# Substitutions in a minibinder against an Acinetobacter DUF3298 protein

A histidine flanked by two phenylalanines marks the β-strand at the center of this site. The target is a DUF3298 domain-containing protein from Acinetobacter, possibly a single domain of it, and the binder was a 94-residue minibinder. Every structure, and every gain, loss or neutral effect described here, was a computational estimate rather than a measurement.

Target sequence: MKLSHLAVETYNDPNSLKEVVGLSFIGSSDSFHFAVPHNDIQNIKVVDANGRFMLSYHGLNVSLDEQTAKALQEKINEVKSKS

Starting binder sequence: QDLLRLNYTLIPVFSWNRETGTGRLLILARIPGEPEPVVLEEYDPSNLTPEEADAYRRAAWRLGAIFASLGPDASPEERERALARARALVRRLQ

In the starting model, the binder's first strand paired with the target strand carrying that histidine, His33. The binder's first helix lay across the target's sheet, from His33 toward Tyr11 and Val20, while its second strand and a nearby loop met the target loop at His58 and Gly59. Each trial was built on the running best and compared with it.

## Trial 1: Ala60 to Met

Changing Ala60 to Met in the binder's first helix was predicted to be neutral, and the starting design remained the running best. Alanine had made no consistent contact, whereas methionine reached the target's His33, Phe34 and Ala35. Binder Arg57 gained a salt bridge to target Glu9, but binder Trp61 lost its hydrogen bond to the target's Phe34 backbone. These gains and losses may have cancelled.

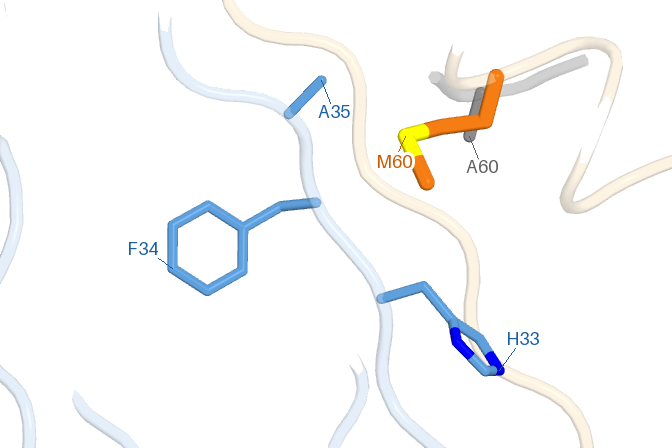
Ala60 to Met beside target His33, Phe34 and Ala35, with the old side chain gray, the new one orange and target residues blue. Here and below, any dashes link polar atoms that lie close in one sampled model; some don't hold up in repeat predictions, and the text doesn't count them.

## Trial 2: Val13 to Ser

With Val13 to Ser in the first strand, the modelled interaction got much weaker. Valine had rested against the target's Phe32 and Phe34, and the serine variant could not be placed reliably. A small polar side chain probably covered these rings poorly, and serine also favors β-structure less than valine does.

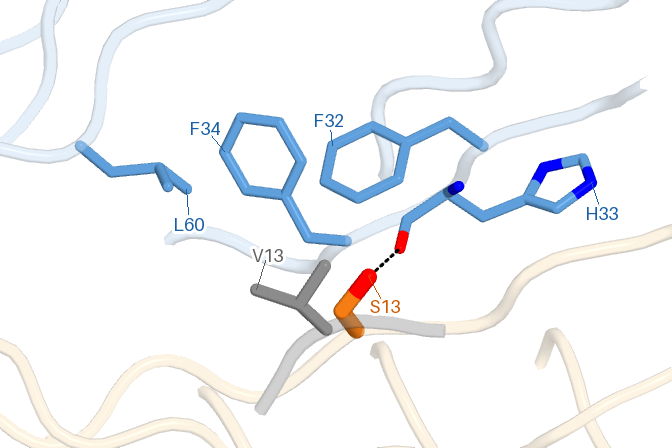
Val13 to Ser, with target Phe32, His33, Phe34 and Leu60.

## Trial 3: Ala65 to Glu

Ala65 to Glu, in the first helix, was strongly disfavored by the calculation. Glutamate touched the target's Tyr11 and Val20 just as alanine had, while binder Ala68 lost contact with target Lys18. Pressing a larger, charged group against this mostly nonpolar patch was the likely cost.

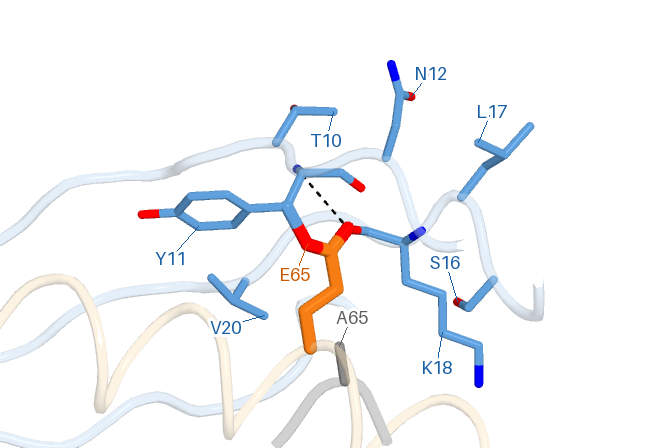
Ala65 to Glu amid target residues including Tyr11, Lys18 and Val20.

## Trial 4: Phe14 to Gln

The first-strand substitution Phe14 to Gln was predicted to be highly deleterious. Phenylalanine had lain against target His33 while the two residues' backbones were hydrogen bonded, but glutamine left no dependable model of the complex. Since glutamine can form the same backbone bond, the result suggested that the aromatic ring helped hold the pairing.

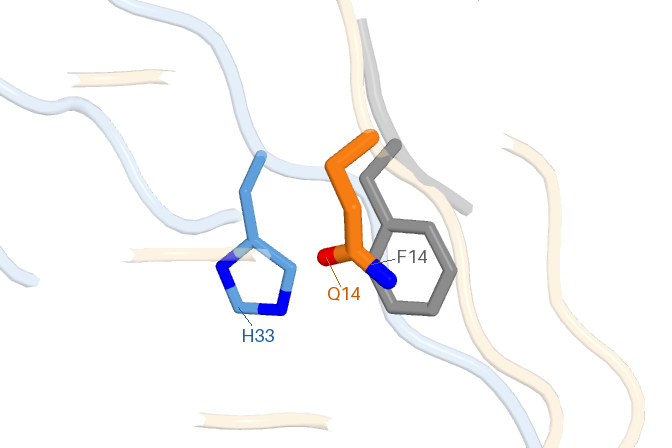
Phe14 to Gln next to target His33.

## Trial 5: Arg30 to Glu, Arg57 to Tyr and Arg62 to His

Together, Arg30 to Glu, Arg57 to Tyr and Arg62 to His were computed to be very unfavorable. Glu30 in the second strand still met target His58, and Tyr57 in the first helix still met target His33. Further along the helix, His62 only grazed target Tyr11 and lacked the arginine's salt bridge to target Asp13. Binder Trp61 also lost its contacts with target Leu23 and Phe34. A loosened helix was a plausible cause, though no single substitution could be blamed.

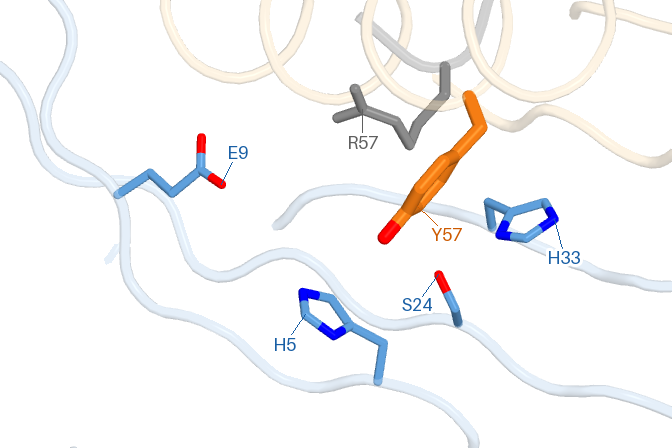
Arg57 to Tyr, with target His5, Glu9, Ser24 and His33.

## Trial 6: Trp61 to Arg

The modelled interaction became far weaker when Trp61 in the first helix was changed to Arg. Tryptophan had covered the target's Glu9, Gly22, Leu23, Phe34 and Ala35 and hydrogen bonded to the Phe34 backbone. Arginine instead formed a salt bridge with Glu9 and contacted target Tyr11, including a hydrogen bond involving the backbone. These apparently could not replace a flat ring seated over Gly22, where the absence of a side chain leaves room on the sheet.

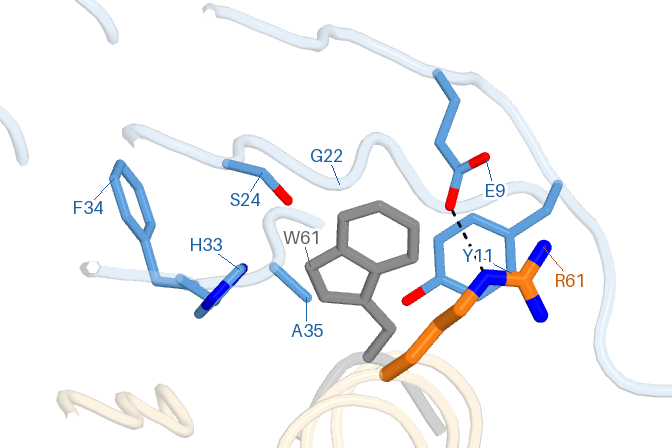
Trp61 to Arg among target residues including Glu9, Tyr11, Gly22 and Phe34.

## Trial 7: Pro12 to Arg and Arg30 to Leu

The calculation heavily disfavored Pro12 to Arg combined with Arg30 to Leu. Pro12, in the first strand, had only brushed target residues His33 to Ala35, and Arg30 had leaned on target His58. The variant had no trustworthy bound arrangement, so the contacts could not show which substitution mattered or why.

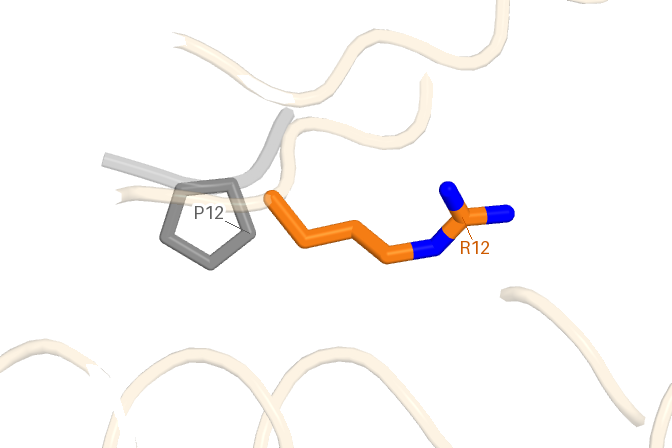
Pro12 to Arg, with the variant laid onto the earlier design's pose and no target residue close enough to be drawn.

## Trial 8: Trp61 to His

Trp61 to His left the modelled interaction about as strong as before, and the running best did not change. Histidine no longer reached target Glu9 or Leu23, but it kept the packing on Gly22, Phe34 and Ala35 and the hydrogen bond to the Phe34 backbone. Set beside the arginine result, this suggested that a flat ring able to donate a hydrogen bond mattered more than size.

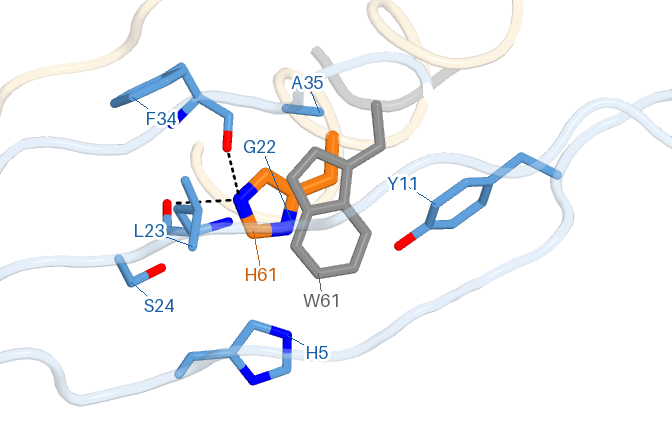
Trp61 to His among target residues including Gly22, Leu23, Phe34 and Ala35.

## Trial 9: Trp16 to Leu

Replacing Trp16 with Leu in the first strand was computed to be strongly unfavorable. Tryptophan's only steady contact had been a backbone hydrogen bond with target Ser31, yet the leucine variant's placement was unreliable. The contacts did not explain this, although an aromatic side chain may have supported the binder's own strand.

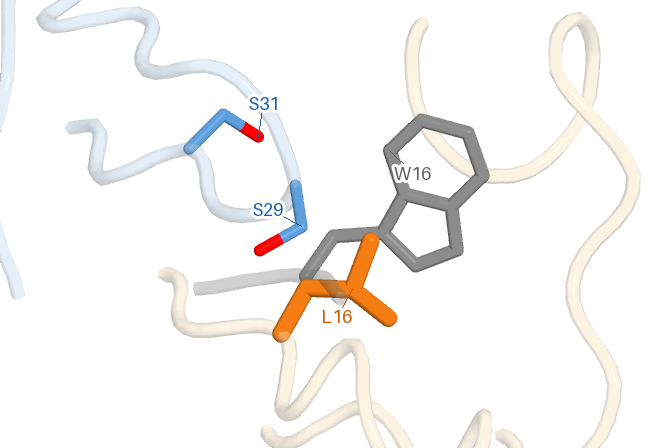
Trp16 to Leu near target Ser29 and Ser31, with the variant laid onto the earlier design's pose.

## Trial 10: Arg30 to Asn and Pro37 to Ala

Arg30 to Asn together with Pro37 to Ala was predicted to be beneficial, and this variant became the running best. Asn30 kept the contact with target His58. In the binder's loop, Ala37 stayed against target Gly59 and added a backbone hydrogen bond to it, as might be expected from restoring the amide hydrogen that proline lacks. Binder Thr9 also reached target His58, while some contacts were lost, including binder Phe14's packing on target His33. Neither substitution was tested alone, so the credit belonged to the pair.

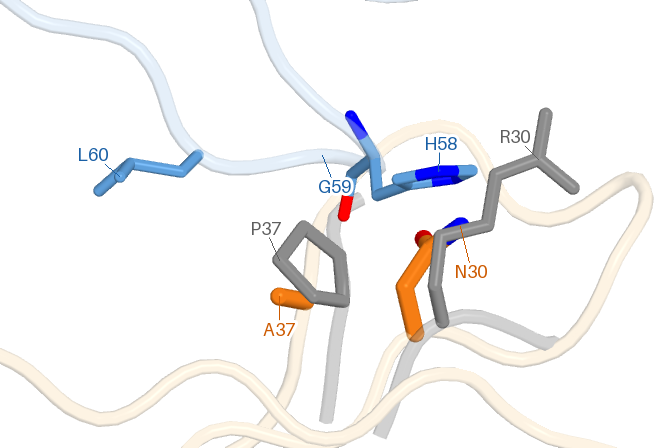
Pro37 to Ala and Arg30 to Asn, with target His58, Gly59 and Leu60.

## Trial 11: Pro35 to Arg

Pro35 to Arg, in the same binder loop, made the modelled interaction much weaker. Proline had scarcely met target Gly59 and Asn61. Arginine hydrogen bonded to the Gly59 backbone, but binder Ala37 lost its own bond there, and binder Arg18 lost its bonds to the backbone of target Gly27 and Ser28. Added packing along the first strand did not compensate. Proline may have held the loop in a useful shape.

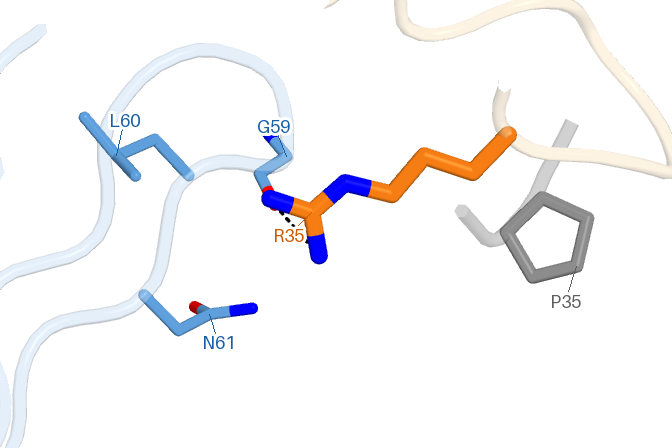
Pro35 to Arg beside target Gly59, Leu60 and Asn61, with the old binder laid onto the new pose.

## Trial 12: Ala68 to Val

The calculation disfavored Ala68 to Val in the first helix. Alanine had touched target Pro37, and valine extended this contact to target Lys18 and Val20, while binder Trp61 lost touch with target Ala7. The extra bulk may have shifted the helix, and β-branched valine is also less suited to helices than alanine.

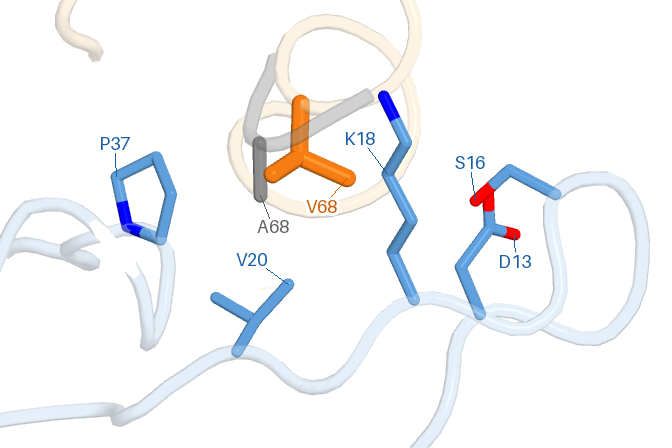
Ala68 to Val among target residues including Lys18, Val20 and Pro37.

## Trial 13: Ser15 to Arg, Asn30 to Arg and Trp61 to Arg

Introducing Ser15 to Arg, Asn30 to Arg and Trp61 to Arg at once was predicted to be severely deleterious. Each arginine found a salt bridge on the target: Arg15 with Asp30, Arg30 with Asp40 and Arg61 with Glu9. However, the tryptophan's broad packing around target Gly22 and Phe34 disappeared, as did binder Ala37's hydrogen bond with target Gly59. Trp61 to Arg had already fared badly alone, making it the likeliest cause, and the effects of the other two remained unresolved.

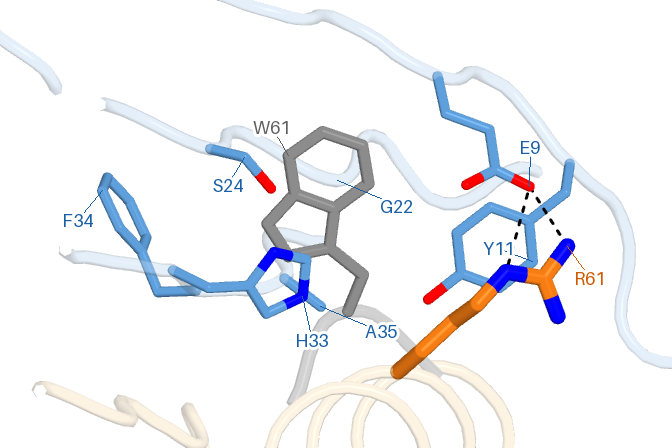
Trp61 to Arg, with target residues including Glu9, Tyr11, Gly22 and Phe34.

## Trial 14: Phe14 to Trp, Trp16 to Tyr and Gly64 to Ala

The modelled interaction got stronger with Phe14 to Trp, Trp16 to Tyr and Gly64 to Ala, and all three were carried forward in the new running best. Trp14 kept the backbone bond with target His33 and restored packing against it. Tyr16 preserved the backbone bond with target Ser31. In the first helix, Ala64 settled against target Ala35, which glycine had hardly reached. Closer packing and a steadier helix could both have helped, but the contributions were not separated.

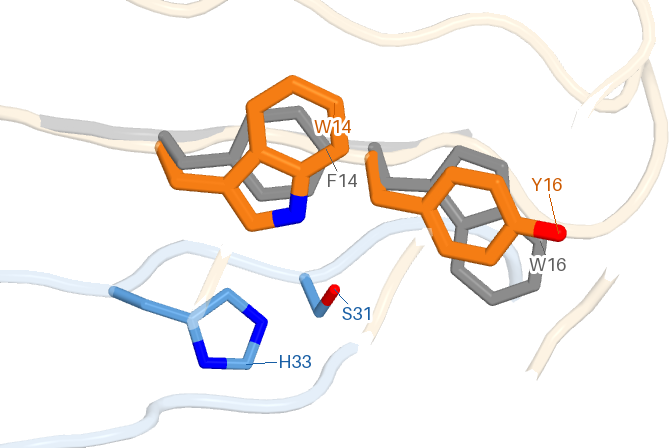
Phe14 to Trp and Trp16 to Tyr, with target Ser31 and His33.

## Trial 15: Ser15 to Gln

Ser15 to Gln, in the first strand, was computed to be favorable and joined the running best. Serine had made only glancing contact with target Ser31 and Phe32, whereas glutamine packed against Phe32. Its longer side chain probably covered more of the ring while leaving the polar tip available to water.

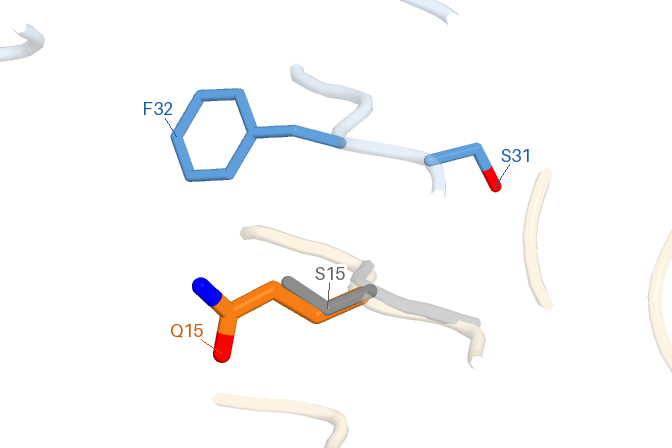
Ser15 to Gln beside target Ser31 and Phe32.

## Trial 16: Ile11 to Arg, Trp14 to Phe and Arg62 to Asp

The combination of Ile11 to Arg, Trp14 to Phe and Arg62 to Asp was strongly disfavored by the calculation. In the first strand, isoleucine had packed against target Tyr57, His58 and Leu60. Arginine kept only the Tyr57 packing and hydrogen bonded to the His58 backbone, and binder Ala37 lost contact with target Gly59. Phe14 retained the contacts with target His33. Asp62 hydrogen bonded to target Tyr11 but sat close to the like charge of target Asp13. Lost nonpolar packing and charge repulsion were both plausible causes.

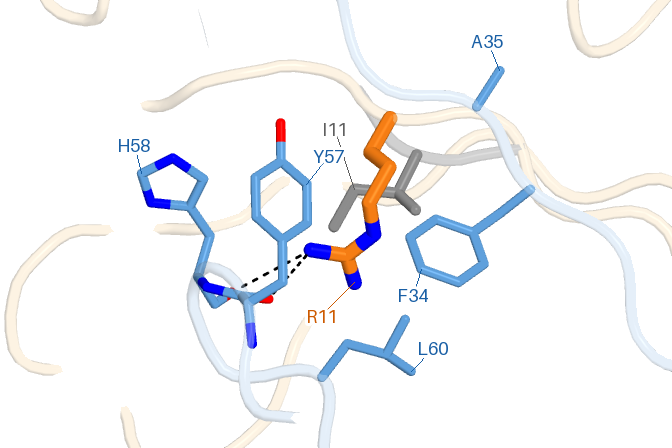
Ile11 to Arg, with target Phe34, Ala35, Tyr57, His58 and Leu60.

## The best design and what the target wants

The design from trial 15 was the best overall, with a confidently modelled interface and a predicted interaction far stronger than the starting design's. It carried Phe14 to Trp, Ser15 to Gln, Trp16 to Tyr, Arg30 to Asn, Pro37 to Ala and Gly64 to Ala.

Final binder sequence: QDLLRLNYTLIPVWQYNRETGTGRLLILANIPGEPEAVVLEEYDPSNLTPEEADAYRRAAWRLAAIFASLGPDASPEERERALARARALVRRLQ

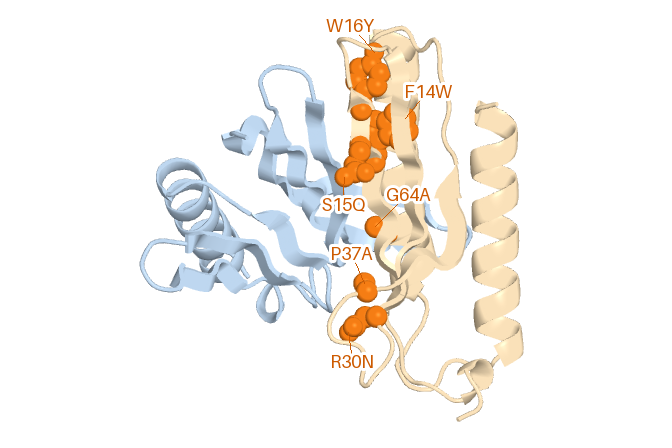
The whole final complex, with the target pale blue, the binder pale orange and side chains that differ from the start shown as orange spheres.

The predictions favored a binder strand paired with the target from Ser31 to His33, with aromatic residues at binder positions 14 and 16 and glutamine at 15, against target Phe32. Nonpolar Ile11 and Val13 covered the target's Tyr57, Leu60 and Phe32. Nearby, the favored binder loop kept Pro35 and had Ala37 hydrogen bonded to target Gly59.

On the binder's helix, the calculations favored a hydrogen-bonding ring at position 61, either tryptophan or histidine, over target Gly22 and Phe34. Alanine suited positions 64, 65 and 68, and Arg62 lay against target Tyr11, although its replacements were tested only in combinations.

The single substitutions computed to be unfavorable were serine at 13, glutamine at 14, leucine at 16, arginine at 35 or 61, glutamate at 65 and valine at 68. An acidic residue near target Asp13 was also suspect. Overall, the predictions favored backbone pairing and close packing, and new salt bridges did not rescue designs that gave these up.